The target was a DUF7683 domain-containing protein from Nocardiaceae, possibly a single domain of the full protein. Its site spanned several strands, neighbouring loops and a short helical stretch, mixing acidic side chains with aromatic and aliphatic ones.

Target sequence: MNHMWYLEAFDRESALQVRDYAMPGLNTATLKKLLNLGDTVEIGGVKYPLEAGGYDIPPETLPSFAEYIDETFKLDDSQDYQVGFYDE

Starting antibody Fv: VH: QVQLVESGGGSVQPGRSLRLSCEASGFTFILYSMHWVRQPPGKGLEWVSSINFPGSNIAYADSVKGRFTISRDNARNSLYLQMNSLRLEDTAFYYCAKGRGSRQFLGSGDSYWGQGTLVTVSS VL: QSVLTQPPSASGTPGQRVTISCSGSSSNIGASFVYWYQQLPGTAPKLLIYRDNRRASGVPDRFSGSRSGTSASLAISGLRSEDEADYYCAAWDSSLGISLVFGTGTKVTVL

The predicted pose of the binder on its target:
Amino acid sequence: MNHMWYLEAFDRESALQVRDYAMPGLNTATLKKLLNLGDTVEIGGVKYPLEAGGYDIPPETLPSFAEYIDETFKLDDSQDYQVGFYDE
Amino acid sequence: QVQLVESGGGSVQPGRSLRLSCEASGFTFILYSMHWVRQPPGKGLEWVSSINFPGSNIAYADSVKGRFTISRDNARNSLYLQMNSLRLEDTAFYYCAKGRGSRQFLGSGDSYWGQGTLVTVSS
Amino acid sequence: QSVLTQPPSASGTPGQRVTISCSGSSSNIGASFVYWYQQLPGTAPKLLIYRDNRRASGVPDRFSGSRSGTSASLAISGLRSEDEADYYCAAWDSSLGISLVFGTGTKVTVL
């Protein structure tokens, strides 16, 4: 029940996740619009709910996601950003 | 409620094989990474292997690379560990663990653990 | 092979604060999140703290975590007899490919 989307930051050099940011106001319908996604994600030839996937965030779209973060967020050019769905 | 039930442990001689299974229920299996962690009796925890939801990202501890294979059957809500060329140092309780997310197991803690299944390798 | 170093034991009387250190390196704690697990005698581990300082569901607020530099710490305030357990830190490591490393473990005794 306590599932939400997170902005996830990965260090480009190490590939490790260095930070995440909860986005409690972001729902899947909004995510779909922001990233121009279809209704499902296809993995191994099978269609799944969008929540099963993780999605890269284009740099030009990052400011739109930052609006959903209720803590201090600082863009770091050494990092790649994705969104992922987690229980909490 | 989340349940993870490991099976397939037992006593075998060095060089033999075992296949561990983990049956999952109480959550949507495909949304989560899955993990194997082992613990020799009376000793600490040692990570063995992790697999993301689609199986495109798999990682192994150096001590088991080339001998162990993790896999999942998403239709059956099952996680597996094929253990070949078993050694004395592979003796441990083997735990199945559920991660927090599906695509990336990096940075994900293991939120739920099974009860474990004992593997004993002895001559 | 990377390992996170913990003191082998820690102790306190009921009501005291106990801290457990976890020392790593720039390839693990210095670069990524720390997790803490509690293992009660004869049971499987359970997650206490994830992403450095966030409590897992059902974990009392007397448990807290922190990370600074290449080290992390778990604190137990208001120590109770049911806190007697083994505690492990963990972090992902990138030094020789991606791997999860556990700490050496700390046995907490309530006196």
């Amino acid at each position: 029940m306590n599932h939400m989307w997170y902005l996830e930051a990965f260090d480009r050099e190490s590939a490790l996740q260095v930070r995440d940011y909860a986005m409690p106001g972001l729902n899947t319908a909004t995510l779909k619009k922001l990233l121009n996604l279809g209704d499902t994600v296809e993995i191994g030839g099978v269609k799944y709910p969008l929540e099963a996937g993780g999605y890269d965030i284009p740099p030009e779209t990052l400011p739109s996601f930052a609006e959903y973060i209720d803590e201090t967020f600082k863009l770091d050019d050494s990092q790649d950003y994705q969104v992922g769905f987690y229980d909490e | 409620q989340v349940q993870l039930v490991e099976s397939g442990g037992g006593s075998v001689q060095p060089g033999r094989s075992l296949r561990l299974s983990c049956e999952a229920s109480g959550f949507t299996f495909i949304l989560y990474s899955m993990h194997w962690v082992r613990q020799p009796p009376g000793k600490g925890l040692e990570w063995v292997s992790s697999i993301n939801f689609p199986g495109s990202n798999i990682a192994y501890a150096d001590s088991v690379k080339g001998r162990f294979t993790i896999s999942r059957d998403n239709a059956r809500n099952s996680l597996y560990l094929q253990m070949n060329s078993l050694r004395l140092e592979d003796t441990a309780f083997y735990y199945c663990a559920k991660g927090r997310g599906s695509r990336q197991f990096l940075g994900s803690g293991d939120s739920y653990w099974g009860q474990g299944t004992l593997v004993t390798v002895s001559s | 092979q990377s390992v996170l170093t913990q003191p082998p034991s820690a102790s306190g009387t009921p009501g005291q604060r106990v801290t457990i250190s976890c020392s790593g390196s720039s390839s693990n704690i210095g670069a990524s999140f720390v997790y803490w697990y509690q293992q009660l005698p004869g049971t499987a581990p359970k997650l206490l703290i994830y992403r450095d300082n966030r409590r897992a569901s059902g974990v009392p607020d007397r448990f807290s975590g922190s990370r600074s530099g290449t080290s992390a710490s778990l604190a137990i305030s208001g120590l109770r007899s049911e806190d007697e357990a083994d505690y492990y830190c963990a972090a992902w490591d990138s030094s020789l490919g991606i791997s999860l490393v556990f700490g050496t473990g700390t046995k907490v005794t309530v006196l």

Binder residues carry H: or L: for the heavy or light chain, target residues have no prefix, and numbering runs sequentially along each chain. All structures were predicted, and each effect came from comparing modelled interfaces, with nothing measured.

L:F33D/L:Y50N left predicted affinity about level. In CDR-L1, the phenylalanine had lain across Q17, V18, R19 and D20. Aspartate formed a salt bridge with R19 but sat near the like-charged D20, so attraction may have offset repulsion and lost packing. Framework position L:50 only grazed E88 with either side chain.

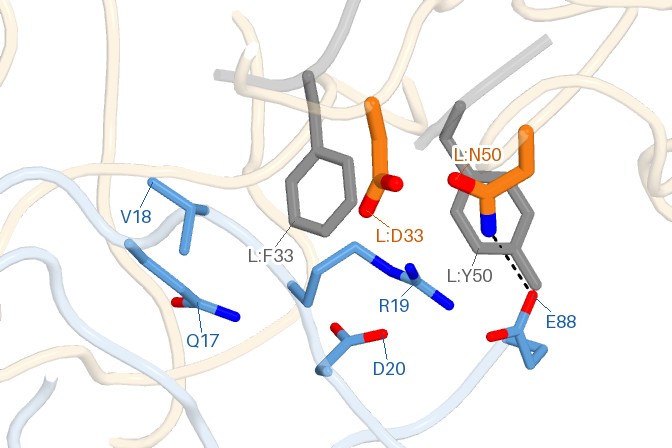
L:F33D/L:Y50N beside target Q17, V18, R19, D20 and E88, with old side chains gray, new ones orange and target residues blue. Here and below, any dashes link polar atoms that lie close in one sampled model; a bond that most other predictions lack is treated as absent in the text.

H:R100F made no appreciable predicted difference. This CDR-H3 arginine had rested on Y86 and hydrogen-bonded to the D87 backbone. Phenylalanine scarcely reached either, suggesting that those contacts contributed little at this stage.

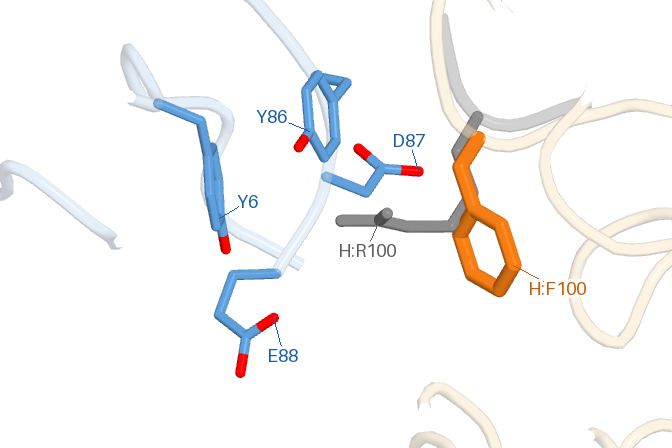
H:R100F with target Y6, Y86, D87 and E88.

With L:F33M/L:D93L, predicted affinity again held steady. Methionine kept only the R19 part of the ring's footprint, and the leucine in CDR-L3 lost the aspartate's faint touch on L16. The broad aromatic contact appeared dispensable.

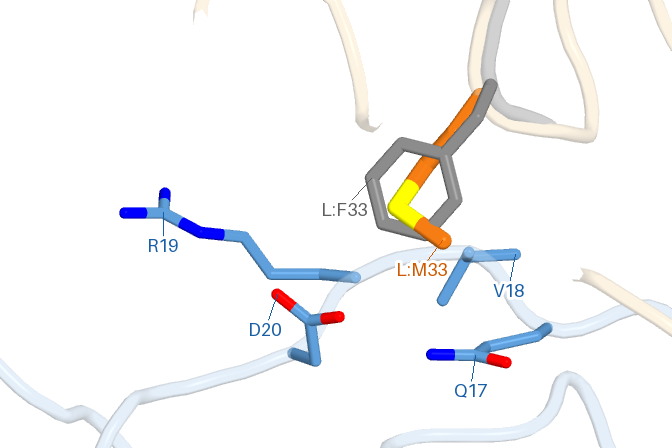
L:F33M with target Q17, V18, R19 and D20.

H:Y32L was a comparable predicted binder. The CDR-H1 tyrosine had hydrogen-bonded to target histidine H3 and to D87, whereas leucine, lacking a hydroxyl, made no steady contact. The H:K98 salt bridge to D87 also disappeared. The contacts did not explain why these losses were tolerated.

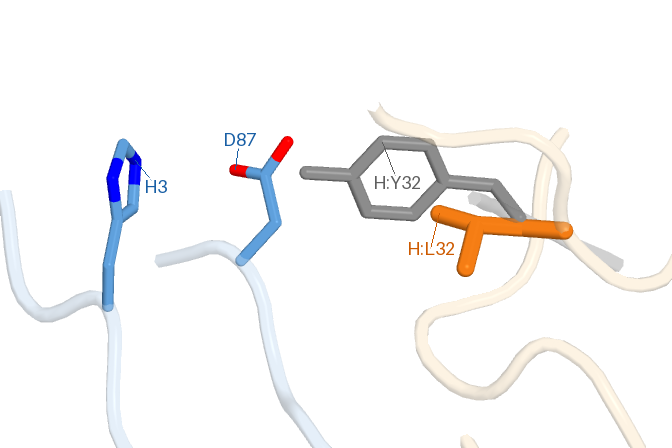
H:Y32L with target H3 and D87.

H:R103L/L:S32Y brought neither a predicted gain nor a loss. The pose shifted, and CDR-H3 position 103 went from lying on G54 to lying on I43. In CDR-L1, serine had contacted L16 and the Q17 backbone, while tyrosine covered L16 and V18 and hydrogen-bonded to S14. The new packing may have balanced the lost bonds from H:R100 and H:S102 to the target backbone.

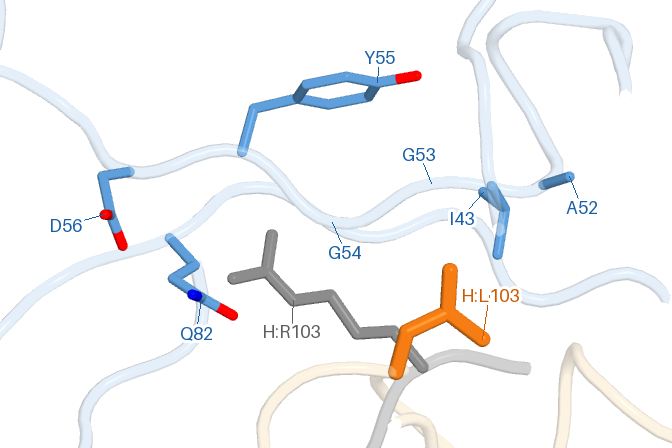
H:R103L with target I43, A52, G53, G54, Y55, D56 and Q82.

L:S32G alone barely moved predicted affinity. Glycine gave up the packing on L16 and the hydrogen bond to Q17, so the serine seemed to be a minor contributor.

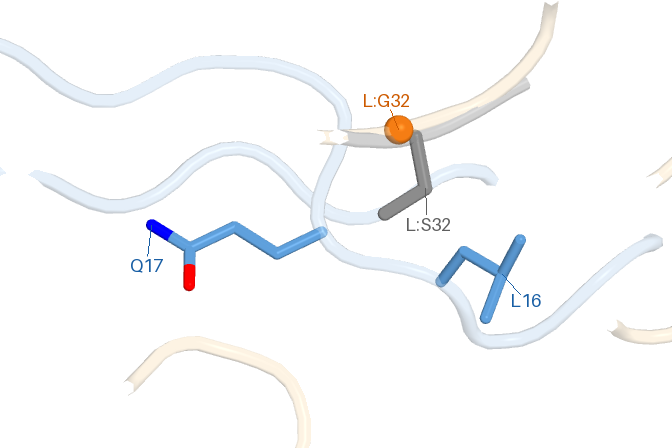
L:S32G with target L16 and Q17.

For H:G107R, predicted affinity was essentially unchanged. Where the CDR-H3 glycine had only brushed Q17, arginine reached Y6, Q17 and D20, forming a salt bridge with the last. The cost of ordering and desolvating a long charged side chain may have cancelled the benefit.

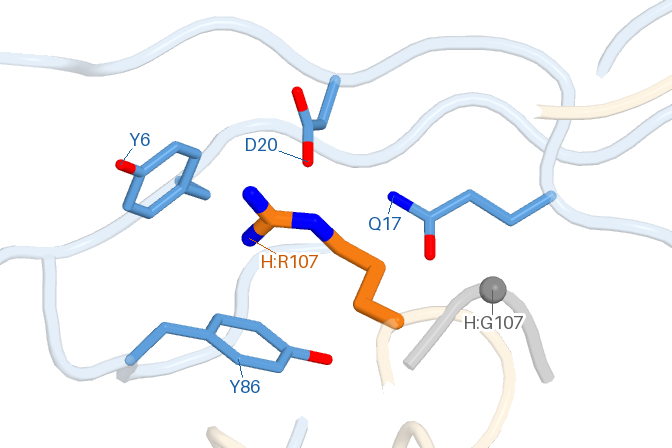
H:G107R with target Y6, Q17, D20 and Y86.

H:L31P/H:R100K was about as good a predicted binder as the working design. Proline in CDR-H1 retained the leucine's contact with A52 but not E51. Lysine stayed on Y86 and exchanged the bond to the D87 backbone for a salt bridge with E88, while H:K98 lost its bridge to D87.

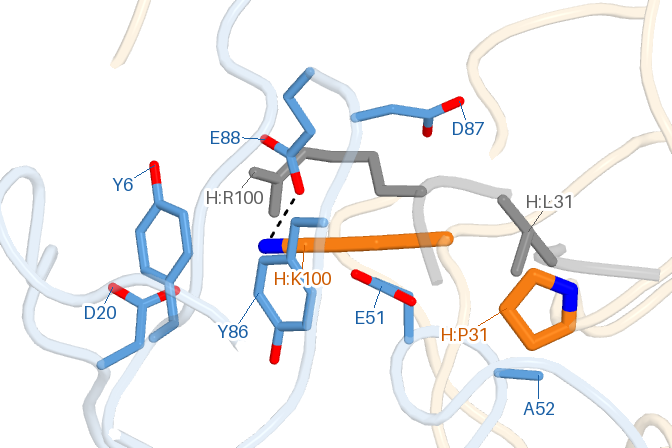
H:L31P/H:R100K with target Y6, D20, E51, A52, Y86, D87 and E88.

Predicted affinity stayed near the same level with H:L31R/H:F53D. Arginine contacted A52 but no longer E51, and aspartate abandoned the CDR-H2 ring's packing on I43 and Y48. The pose shifted and brought H:I30 onto I43, perhaps partly replacing that hydrophobic contact.

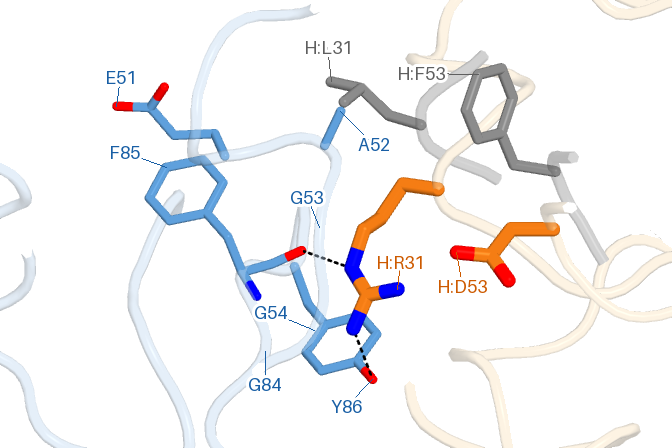
H:L31R/H:F53D with target E51, A52, G53, G54, G84, F85 and Y86.

H:S102Y was neutral in the predictions. The CDR-H3 serine had touched A52 and hydrogen-bonded to its backbone. Tyrosine lay instead over G53 and G54, where the absence of side chains leaves backbone open to a flat ring, apparently an even trade.

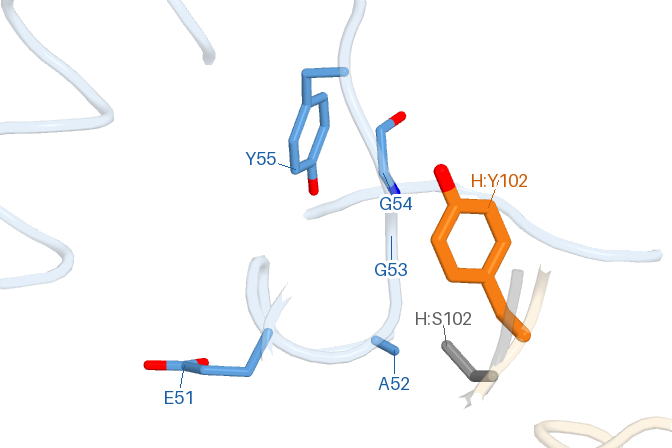
H:S102Y with target E51, A52, G53, G54 and Y55.

H:R100E had little effect on predicted affinity. Glutamate still rested on Y86, although it lost the bond to D87 and placed a negative charge near E88. This position had now tolerated aromatic, basic and acidic replacements.

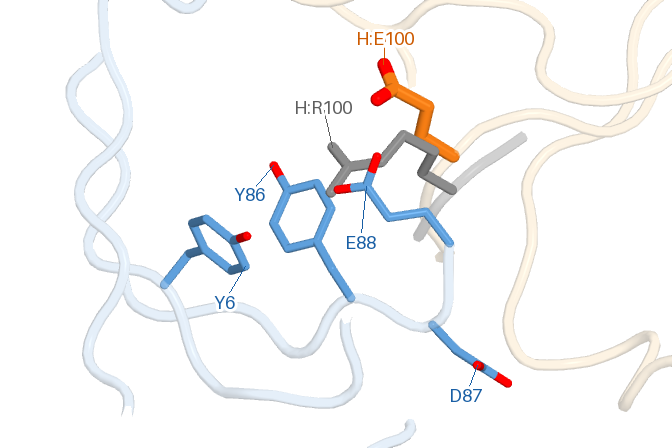
H:R100E with target Y6, Y86, D87 and E88.

H:L106Q produced a large predicted gain and became the working design. The CDR-H3 leucine had merely skimmed A15 and Q17. Glutamine packed against F10 and L16 and hydrogen-bonded to the A15 backbone. Its amide probably suited the exposed backbone of this loop, which a leucine side chain cannot satisfy. Elsewhere, H:I30 reached A52, H:L31 reached F85, and H:R100 traded its bond to D87 for a salt bridge with D20, so the benefit may have extended beyond the substituted site.

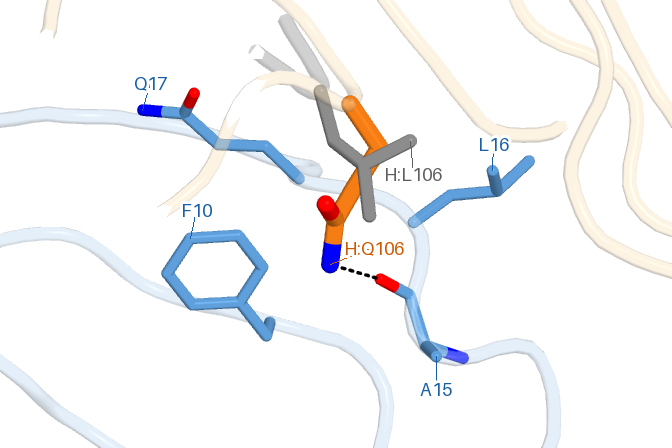
H:L106Q with target F10, A15, L16 and Q17.

On that background, L:S94D was a poorer predicted binder and was dropped. Both serine and aspartate at this CDR-L3 position touched S14 and L16, so local contacts did not explain the loss. A carboxylate beside leucine, on an already acidic target, may have been unfavorable. Farther away, H:R103 lost a salt bridge to D56, and H:R100 moved its polar contacts from D20 and Y86 to the D87 backbone.

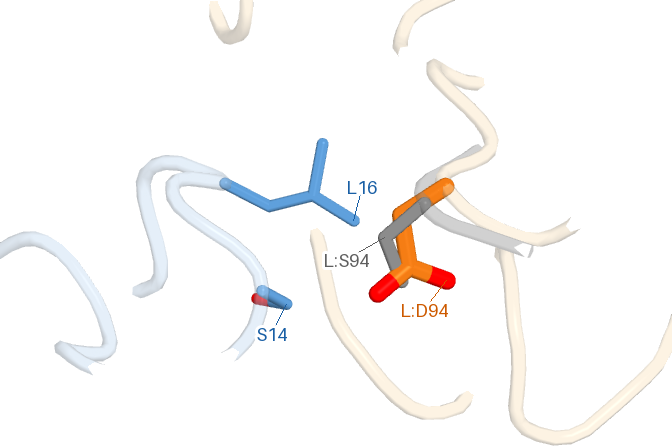
L:S94D with target S14 and L16.

Predicted affinity rose with H:Q104N, which was carried forward. The CDR-H3 glutamine had packed on F10 and Q82 without hydrogen bonding. Asparagine kept F10, added packing on E8, and hydrogen-bonded to E8, Q17 and Y86. Being one methylene shorter probably placed the same amide chemistry where it could meet those partners. H:R100 also returned from D20 to the D87 backbone, H:I30 moved from A52 to P49, and H:L31 left F85.

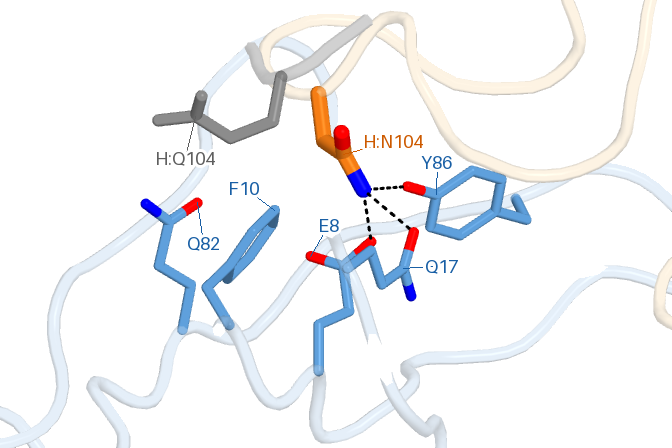
H:Q104N with target E8, F10, Q17, Q82 and Y86.

H:D110N/L:Y50L increased predicted affinity and joined the working design. CDR-H3 position 110 had no steady target contact before or after. The framework tyrosine had by now been packing on E88 and hydrogen-bonding to it, while leucine hardly reached it, and L:R51 lost a bond to Y6. These contacts did not account for the gain. Removing a negative charge might have helped against an acidic target, but neither substitution was tested alone.

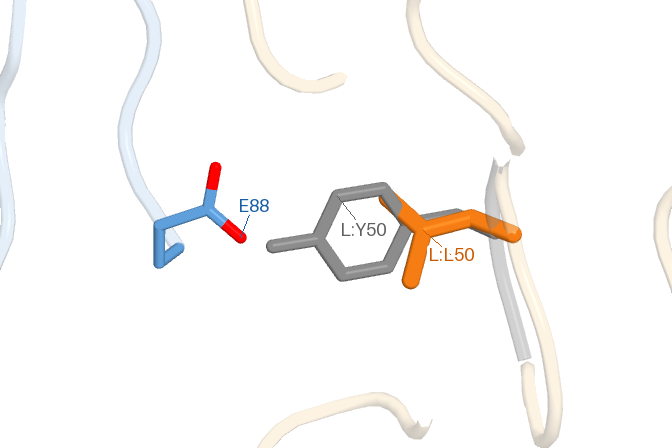
L:Y50L with target E88.

When H:Y32L was applied to this working design, predicted affinity fell, and the tyrosine was kept. The hydrogen bonds to target H3 and D87 vanished, leaving only a glancing touch on D87. H:I30 also left P49, H:S102 lost its packing on A52, and the H:N104 backbone lost a bond to Y86. Since the same substitution had been neutral earlier, the tyrosine's value seemed to depend on context, perhaps through steadying the refined CDR-H3 contacts.

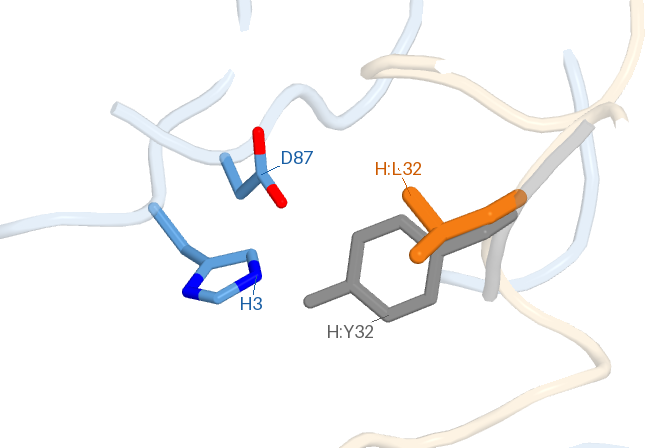
H:Y32L with target H3 and D87.

The best design carried H:Q104N/H:L106Q/H:D110N/L:Y50L. It was a far better predicted binder than the start, with a confidently modelled interface.

Final sequence: VH: QVQLVESGGGSVQPGRSLRLSCEASGFTFILYSMHWVRQPPGKGLEWVSSINFPGSNIAYADSVKGRFTISRDNARNSLYLQMNSLRLEDTAFYYCAKGRGSRNFQGSGNSYWGQGTLVTVSS VL: QSVLTQPPSASGTPGQRVTISCSGSSSNIGASFVYWYQQLPGTAPKLLILRDNRRASGVPDRFSGSRSGTSASLAISGLRSEDEADYYCAAWDSSLGISLVFGTGTKVTVL

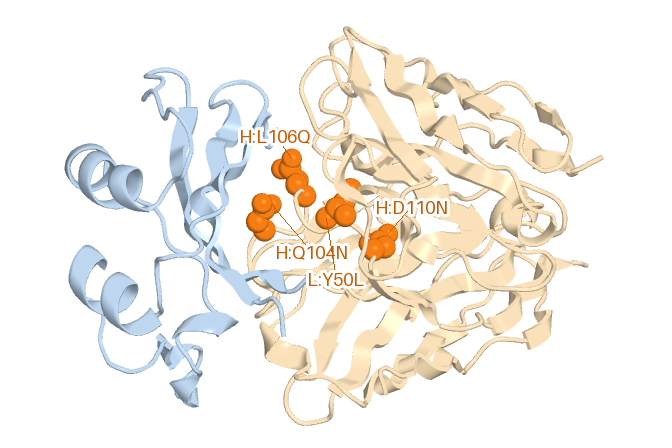
The whole final complex, with the target pale blue, the binder pale orange and side chains that differ from the start as orange spheres.

Overall, the predictions favored well-placed neutral amides in CDR-H3: glutamine at H:106 against L16 and the backbone of A15 and Q17, and the shorter asparagine at H:104 among E8, F10, Q17 and Y86. With those present, they favored tyrosine at H:32 to bond with target H3 and D87, and asparagine at H:110 together with leucine at L:50.

Around this core, H:I30, H:L31, H:F53 and H:P54 covered the patch formed by I43, Y48, P49, E51 and A52. H:K98, H:R100, H:R103, L:R51 and L:R54 supplied positive partners for D87, E88, D56 and D20. Several of these positions tolerated replacement, though only the starting background was tested, and extra bulk or a new salt bridge did not by itself raise predicted affinity. In the improved interface, the predictions argued against aspartate at L:94 and against swapping the H:32 tyrosine for leucine.